The target is a bacterial nucleotidyltransferase, with this sequence: MNNEIKIDIPHEKIAEFCKKNHIMKLSFFGSVLREDFGPDSDIDVLVDFIPGMGPGFFGLSHMELELSDIIGRKVDLRTPNELSRYFRDEVVSSARTEYAEG

The starting nanobody, numbered sequentially along its chain like the target, is: QVQLQESGGGLVQAGGSLRLSCAVSGSIFRIYDMDWYRQAPGKQRELVASLFSSGYTLYADSVKGRFTITRDNAKNTVYLQMNSLKPEDTAVYYCHALFRDLGGGYYRGDYWGQGTQVTVSS

Predicted starting complex, target first:
């Protein structure tokens, strides 16, 4: 697998977004890491929240929109629990971490 | 109410090809991930391929390089192209749709088709 990210990453803005939203870890997965990434591809993003600090349900849709504006592409924001249990480990292990607290 | 109907199954010789179709009726707005599962006699149902709403695809190791999942949004149809078929691919194949609610939380509604039989003879 080619681990190179296929978009320009606004690292500082993403770090600020993660701190504001109590995100412990933010990673890219999916086609943005692969040769089939195209101009119309959505950006798959995986987030882990600080335990007990996750948003309410309305917060997730706002985060997705805000992160889409930051990256300049439509973002599909997911937590590990939203992934199929059959592929969760593969997605988590192949994701490329952009931000991690600590 | 979302309904899924598979078609395209049948009998094929080893090394042959089939394309399965899954027609989706109801609200396409609420379908984010589409999957194909299969179940052989006496075995547990297993995930074969997944197509995320973003276009990202994942495959079980046993079918990588041979099977391709695609979607035609104009026809509300998901396909599974199966090449280089082996007798061990013999199973009932099920289309599966998984929904999530982006605005109100994680509603995990899922829908299953009735299944279509694929039989690969040696």
């Amino acid at each position: 697998m080619n681990n190179e990210i296929k978009i320009d990453i606004p690292h500082e803005k993403i770090a600020e977004f993660c701190k504001k939203n109590h995100i412990m870890k933010l990673s890219f997965f999916g086609s943005v890491l692969r040769e089939d990434f195209g101009p119309d591809s959505d950006i798959d993003v995986l987030v882990d929240f600080i335990p007990g600090m996750g948003p309410g349900f309305f917060g997730l849709s706002h985060m997705e929109l805000e992160l889409s504006d930051i990256i300049g592409r439509k973002v599909d924001l997911r937590t590990p629990n939203e992934l199929s249990r059959y592929f969760r480990d593969e997605v988590v292990s192949s994701a490329r971490t952009e931000y991690a607290e600590g | 109410q979302v309904q899924l109907q598979e078609s395209g199954g049948g009998l094929v010789q080893a090394g042959g090809s089939l394309r399965l179709s899954c027609a989706v009726s109801g609200s396409i707005f609420r379908i984010y991930d589409m999957d194909w599962y299969r179940q052989a006699p006496g075995k547990q149902r297993e995930l074969v391929a997944s197509l995320f709403s973003s276009g990202y695809t994942l495959y079980a190791d046993s079918v990588k390089g041979r099977f391709t999942i695609t979607r035609d949004n104009a026809k509300n149809t998901v396909y599974l192209q199966m090449n280089s078929l082996k007798p061990e691919d013999t199973a009932v194949y099920y289309c599966h749709a998984l929904f999530r609610d982006l605005g109100g939380g994680y509603y995990r509604g899922d829908y299953w088709g009735q299944g279509t039989q694929v039989t690969v003879s040696s």

All structures and outcomes here come from computed predictions of the interface, with no affinity ever measured.

The first trial puts isoleucine in place of Leu98 and arginine in place of Tyr106, both in the binder's CDR3. Predicted affinity is lower. Neither design has a reliable placement on the target, so contacts cannot explain the difference, and the starting design remains the reference.

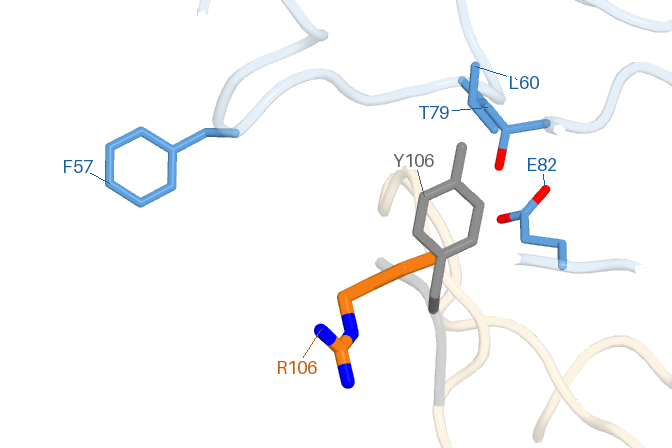
Arginine in place of Tyr106 is shown with target Phe57, Leu60, Thr79 and Glu82, with old side chains gray, new ones orange and target residues blue, as in every close-up. Throughout, dashed lines are the polar contacts of just the one model drawn; only those that persist from model to model count as bonds in the text.

Next comes arginine in place of Tyr56 in CDR2, with tyrosine in place of Arg108 in CDR3. The pair is expected to hurt. An aromatic ring and a positive charge trade loops, but the binding position stays uncertain, and we keep the reference.

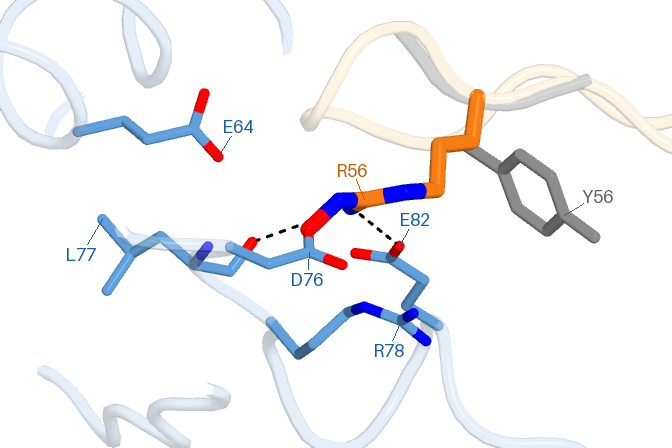
Arginine in place of Tyr56 appears with target Glu64, Asp76, Arg78 and Glu82, the old binder overlaid on the new pose.

Trial three combines isoleucine in place of Leu98, aspartate in place of Gly103 and arginine in place of Tyr106. It underperforms in silico. With an acid added to CDR3 there is still no dependable interface to interpret, and none of the three is kept.

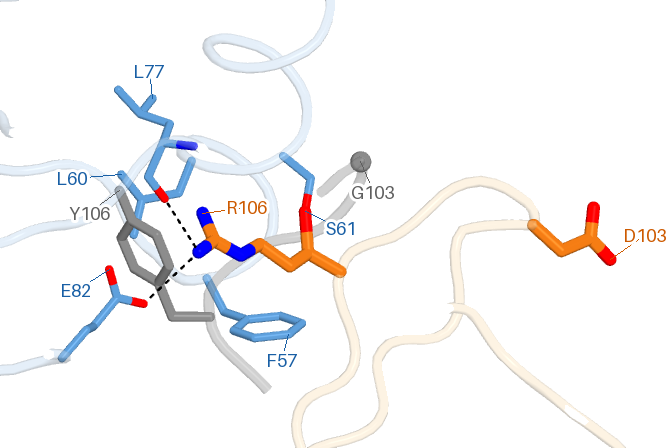
Arginine in place of Tyr106 and aspartate in place of Gly103 appear with target Phe57, Leu60 and Glu82, the old binder overlaid on the new pose.

Now take leucine in place of Tyr32 in CDR1, with alanine in place of Leu102 and phenylalanine in place of Arg108 in CDR3. Predicted binding is stronger, and this becomes the reference. A credible pose emerges. Leu32 lies against the target's Arg78 and Glu82, and its backbone hydrogen-bonds to that arginine. Phe108 rests on target Asn81 and Glu82, while Ala102 grazes target Phe57 and Phe58. Nonpolar groups can cover the carbon stems of such polar side chains, which may help, but the three mutations share the credit.

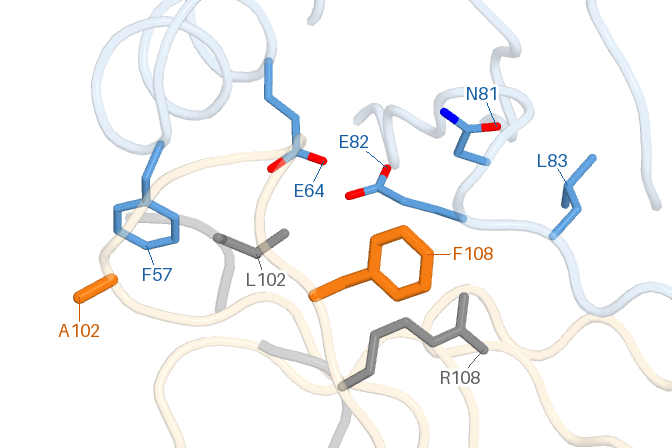
Phenylalanine in place of Arg108 and alanine in place of Leu102 are shown with target Phe57, Asn81 and Glu82.

In trial five we have lysine in place of Leu32 and, in CDR2, threonine in place of Phe52. The combination is computed to be unfavorable, and the reference stands. The pose becomes uncertain. Phe52 had nestled against the target's Phe29, Arg78 and Leu83, a surface that threonine is probably too small to cover. Lysine also brings a positive charge to where Leu32 met target Arg78.

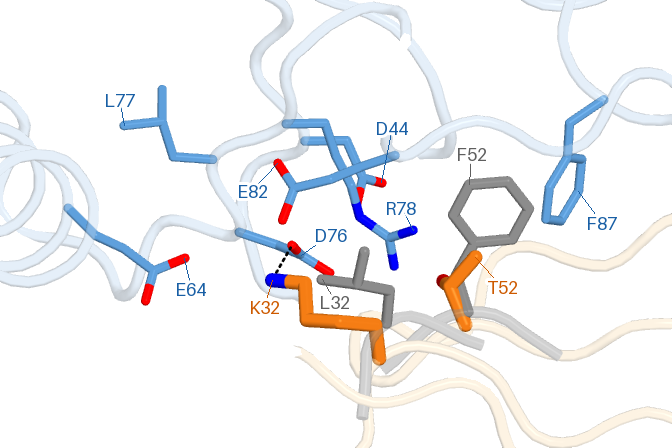
Lysine in place of Leu32 and threonine in place of Phe52 are shown with target Asp76, Arg78, Glu82 and Phe87.

Trial six puts tryptophan in place of Tyr56, arginine in place of Leu98 and glycine in place of Arg100. Predicted affinity is much lower, with no trustworthy pose, so all three are dropped. In the reference, Tyr56 leans on the target's Phe29, Gly30 and Arg34, and Leu98 just reaches its Glu82. Arg100, in CDR3, does more: it touches target Phe57 and Leu60, hydrogen-bonds to the backbone of Leu77 and forms a salt bridge with Glu82. Glycine has no side chain for any of this, making it a plausible culprit.

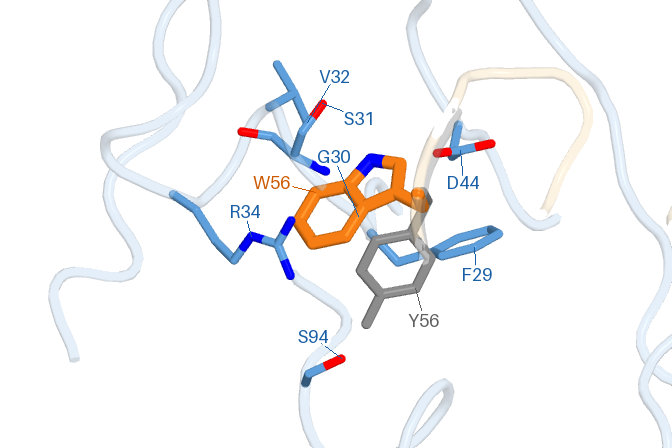
Tryptophan in place of Tyr56 appears with target Phe29, Gly30 and Arg34, the variant overlaid on the earlier pose.

Then we try tyrosine in place of Leu58 in CDR2, isoleucine in place of Arg100 and tyrosine in place of Gly103. The set is expected to hurt badly, and the reference is unchanged. Again the placement is unreliable. Isoleucine offers nonpolar bulk but cannot supply Arg100's hydrogen bond or salt bridge. The tyrosines also add volume where Leu58 met target Phe87 and Gly103 skimmed target Phe57, so the cause is not isolated.

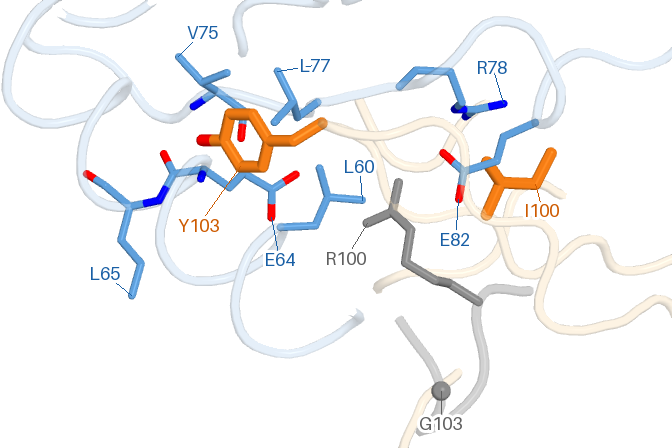
Isoleucine in place of Arg100 and tyrosine in place of Gly103 appear with target Leu60, Leu77 and Glu82, the variant overlaid on the earlier pose.

Trial eight brings proline in place of Gly105 and arginine in place of Tyr106, neighbors in CDR3. This design outperforms the reference in silico and replaces it. Neither new residue keeps a lasting hold on the target, whereas Tyr106 had rested on its Pro55 and Gly105 had brushed its Phe57, Leu60, Thr79 and Glu82. The gains lie elsewhere: the binder's framework Tyr37 hydrogen-bonds to target Ser84, and Leu98 settles against target Glu82. Proline restricts the backbone, so a reshaped loop is one possible explanation.

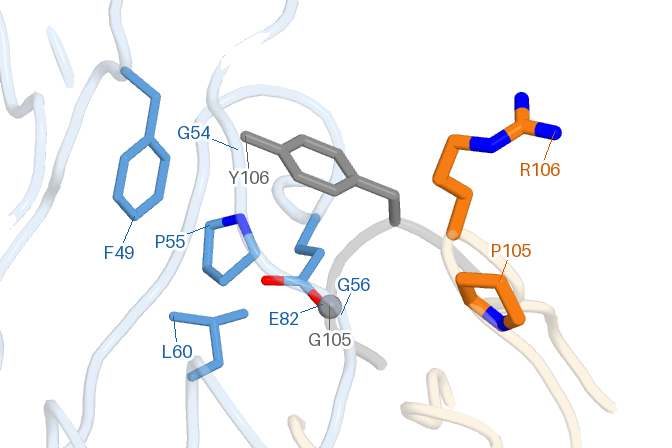
Arginine in place of Tyr106 and proline in place of Gly105 are shown with target Pro55, Gly56, Leu60 and Glu82.

We move to tryptophan in place of Tyr59 in CDR2 and isoleucine in place of Leu98. Predicted affinity is higher, and both go into the reference. Position 59 makes no consistent contact before or after. At 98, the contact shifts from the target's Glu82 to its Ser84, and the binder's Phe52 firms up against target Leu83. Isoleucine branches closer to the backbone and may fit this target loop better, though tryptophan could contribute indirectly. Ile98 also appeared in earlier variants that underperformed in silico, so context seems to matter.

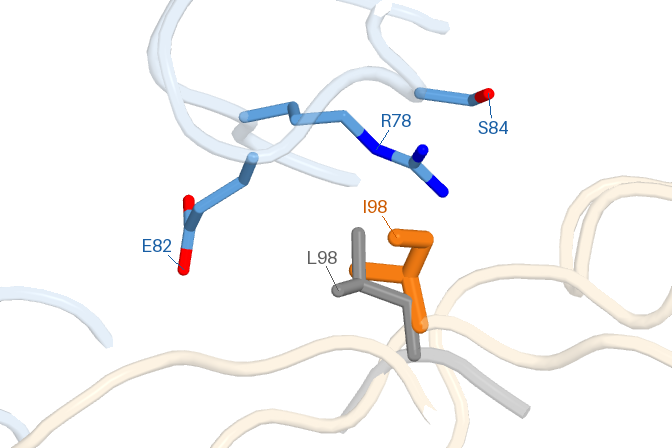
Isoleucine in place of Leu98 is shown with target Arg78, Glu82 and Ser84.

Trial ten has serine in place of Asp35 in CDR1, valine in place of Phe52 and glycine in place of Arg106. Predicted binding is far weaker, and we discard all three. Phe52 had spanned the target's Phe29, Arg78, Leu83 and Phe87, while valine only brushes its Asp44, Asp76 and Arg78, probably leaving the hydrophobic patch poorly filled. Ser35 loses a faint touch on target Phe87, Gly106 gains one on target Glu82, and Ala102 leaves target Phe57. New contacts, from binder Ser53 to target Arg78 and from binder Pro105 to target Gly56 and Leu60, do not compensate.

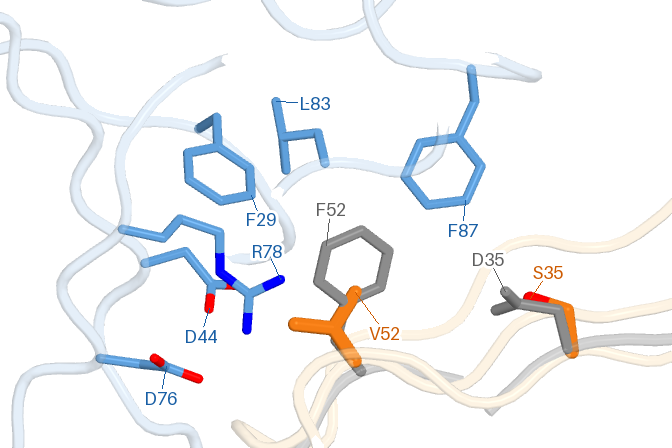
Valine in place of Phe52 and serine in place of Asp35 are shown with target Phe29, Arg78, Leu83 and Phe87.

Next is leucine in place of the binder's own Phe29, in CDR1, with tyrosine in place of Trp59. The pair is computed to be strongly unfavorable, so the reference stays. Position 29 loses only a glancing contact with target Phe57, position 59 remains unengaged, and binder Tyr107 gains contact with target Gly56. These small shifts do not explain so large a drop.

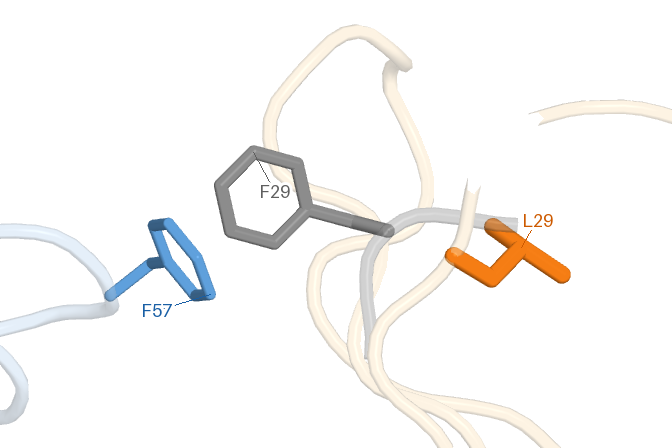
Leucine in place of binder Phe29 is shown with target Phe57.

Trial twelve puts glutamate in place of Phe52 and, in CDR3, glycine in place of Asp110. It underperforms by a wide margin in silico and is set aside. No convincing pose survives. Asp110 had only grazed target Arg85, so suspicion falls on position 52. Although target Arg78 is nearby, a carboxylate is a poor substitute for a ring among the target's Phe29, Leu83 and Phe87.

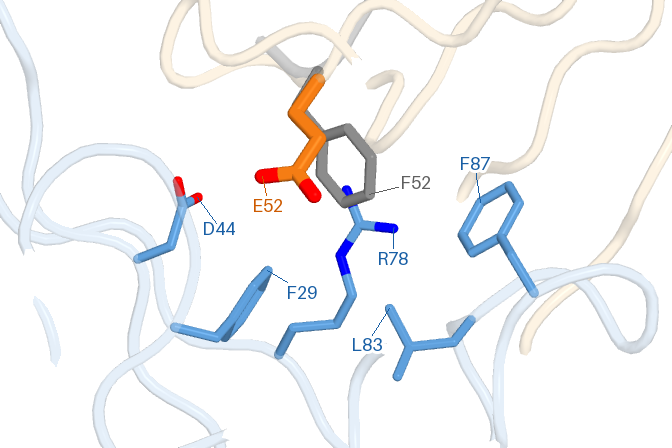
Glutamate in place of Phe52 appears with target Phe29, Arg78, Leu83 and Phe87, the variant overlaid on the earlier pose.

Now consider tyrosine in place of Phe52 and asparagine in place of Ser54, both in CDR2. Predicted affinity falls sharply, and the reference holds. The placement becomes doubtful. Ser54 had hydrogen-bonded to the target's Asp44 and, through its backbone, to Asp76, and the larger asparagine may not fit there. Tyrosine keeps the ring at 52 but adds a hydroxyl in largely nonpolar surroundings. Either could be responsible.

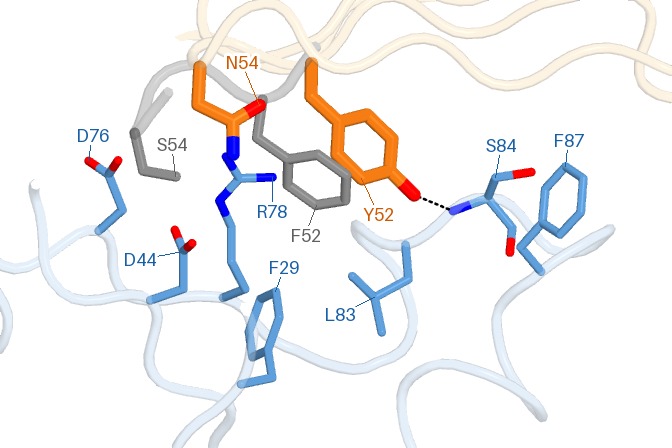
Tyrosine in place of Phe52 and asparagine in place of Ser54 are shown with target Phe29, Asp44, Asp76 and Phe87.

In trial fourteen we have alanine in place of Leu58 and asparagine in place of His96, at the base of CDR3. This is expected to hurt greatly, and neither is retained. The pose is no longer dependable. Leu58 had covered part of target Phe87, which alanine is probably too short to reach. His96 had only light contact with target Ser84, though it might also support its own loop.

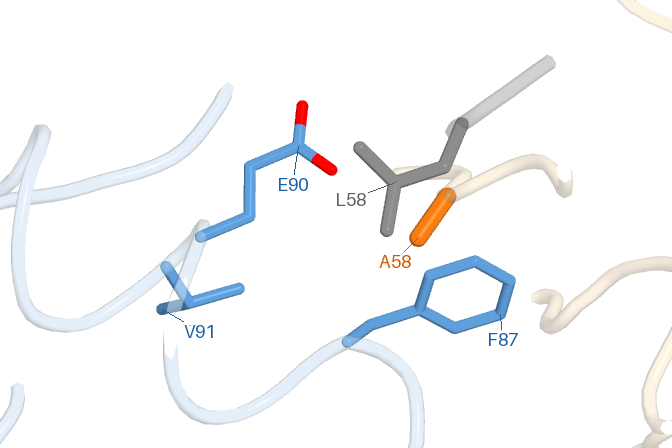
Alanine in place of Leu58 is shown with target Phe87, Glu90 and Val91.

Trial fifteen combines lysine in place of Arg100, serine in place of Arg106 and tyrosine in place of Asp110. Predicted binding is much weaker, with no secure placement, and we keep the reference. Positions 106 and 110 had little or no contact to lose. Lysine preserves the charge at 100, but arginine's broad, flat tip may be needed to reach both the target's Glu82 and its Leu77 backbone. That fits the glycine and isoleucine variants too, though none changes this position alone.

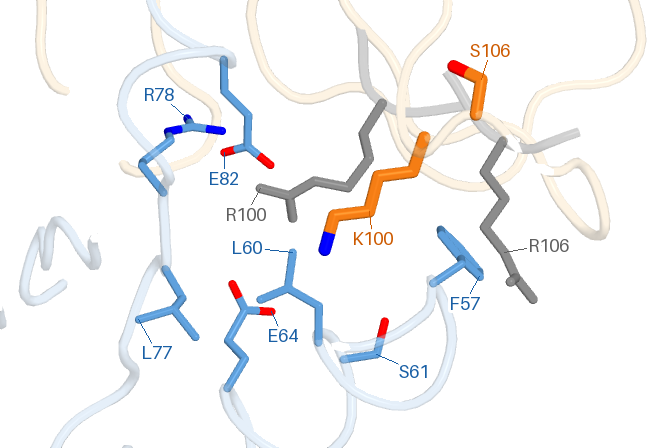
Lysine in place of Arg100 and serine in place of Arg106 are shown with target Phe57, Leu77 and Glu82.

Then comes an exchange, phenylalanine in place of Leu32 and leucine in place of Phe108. It is computed to be very unfavorable and is not adopted. Phe32 still touches target Arg78 but loses the backbone hydrogen bond to it and the contact with target Glu82. Leu108 falls away from that glutamate too, and Ala102 loses target Phe57. Both positions remain hydrophobic, which suggests that shape matters here.

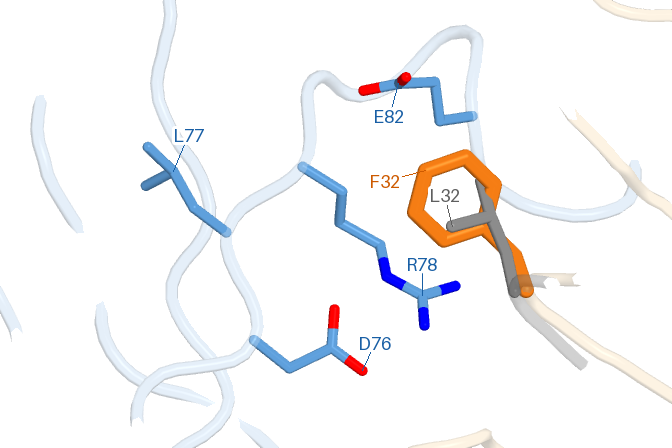
Phenylalanine in place of Leu32 is shown with target Asp76, Arg78 and Glu82.

Trial seventeen puts threonine in place of Asp33 in CDR1 and glutamate in place of Ala102. The pair is expected to help, and it gives us a new reference. Ala102 had rested on target Phe57. Glu102 instead lies along target Gly59 and Ser61, hydrogen-bonding to the backbones of Leu60 and Ser61 and to the Ser61 side chain. Those two residues begin a helix, where free backbone amides typically welcome a carboxylate. Thr33 gives up a salt bridge with target Arg78 and hardly reaches it, but binder Ser53 now hydrogen-bonds there, and Ser54 draws against target Asp76. Leu32 loses its packing against target Arg78, and Arg100 loses target Phe57. Glu102 looks the likelier source of the gain, though it is never tried alone.

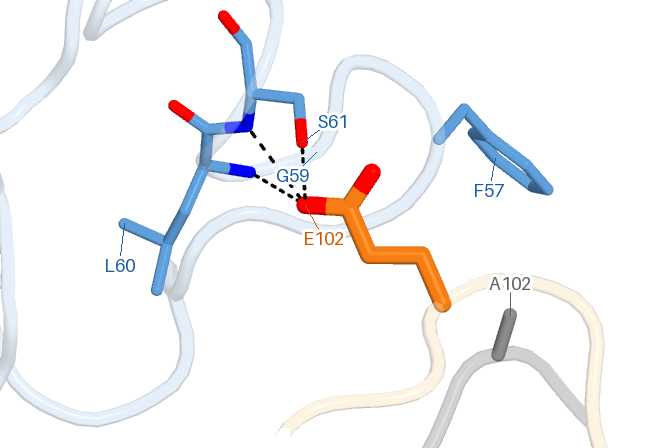
Glutamate in place of Ala102 is shown with target Phe57, Gly59, Leu60 and Ser61.

Trial eighteen has tyrosine in place of Leu58 and, in CDR3, phenylalanine in place of Tyr107. Predicted affinity is far lower, so the reference is retained. Tyr58 keeps target Phe87 and adds a hydrogen bond to target Glu90, while Thr33 gains one to target Arg78. But Phe107, lacking a hydroxyl, loses the hydrogen bond to the target's Leu60 backbone and shifts from its Pro55 to its Phe57. Binder Arg45 also leaves target Tyr86, and Ile98 leaves target Glu82 and Leu83. The new hydrogen bonds apparently cannot offset these losses.

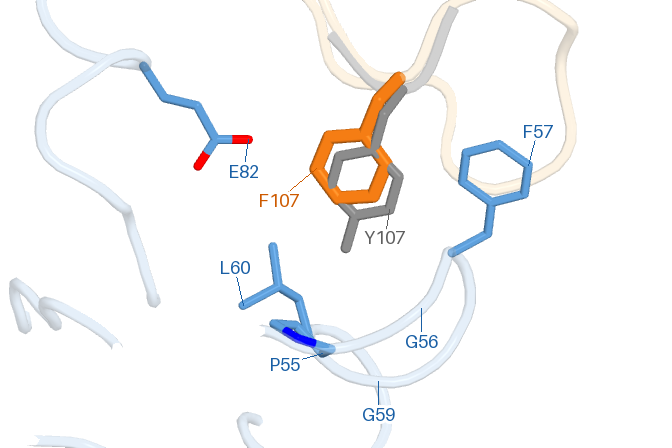
Phenylalanine in place of Tyr107 is shown with target Pro55, Phe57 and Leu60.

The best design is therefore the one from trial seventeen, with a confidently modelled interface and far stronger predicted binding than the start. It carries Leu32, Thr33, Trp59, Ile98, Glu102, Pro105, Arg106 and Phe108, and its sequence is: QVQLQESGGGLVQAGGSLRLSCAVSGSIFRILTMDWYRQAPGKQRELVASLFSSGYTLWADSVKGRFTITRDNAKNTVYLQMNSLKPEDTAVYYCHAIFRDEGGPRYFGDYWGQGTQVTVSS

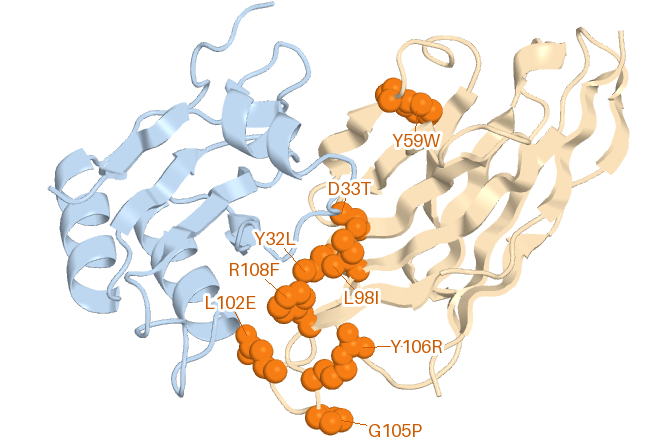
The whole final complex is shown with the target pale blue, the binder pale orange and side chains that differ from the start as orange spheres.

So what does this target want? The predictions favor nonpolar cover for its Phe29, Leu83 and Phe87, with phenylalanine at binder position 52, leucine at 58 against Phe87, and Tyr56 alongside. Around the target's loop from Asn81 to Ser84, they favor Leu32, Ile98 and Phe108. The binder's framework joins in, with Tyr37, Arg45 and Trp112 against target Tyr86 and Leu47 against target Phe87.

The favored polar contacts are specific. Small serines at binder positions 53 and 54 meet the target's strands at Asp44, Asp76 and Arg78, and binder Arg30 pairs with target Glu64 and Asp76. Arginine at 100 links target Glu82 to the Leu77 backbone, while glutamate at 102 and tyrosine at 107 engage the start of the target helix at Leu60.

Since mutations always came in groups, each individual preference is an inference. With that caution, the predictions argue against replacing Phe52 or Arg100 even with close relatives, resizing Leu58, enlarging Ser54, swapping the shapes at 32 and 108, or removing the hydroxyl of Tyr107.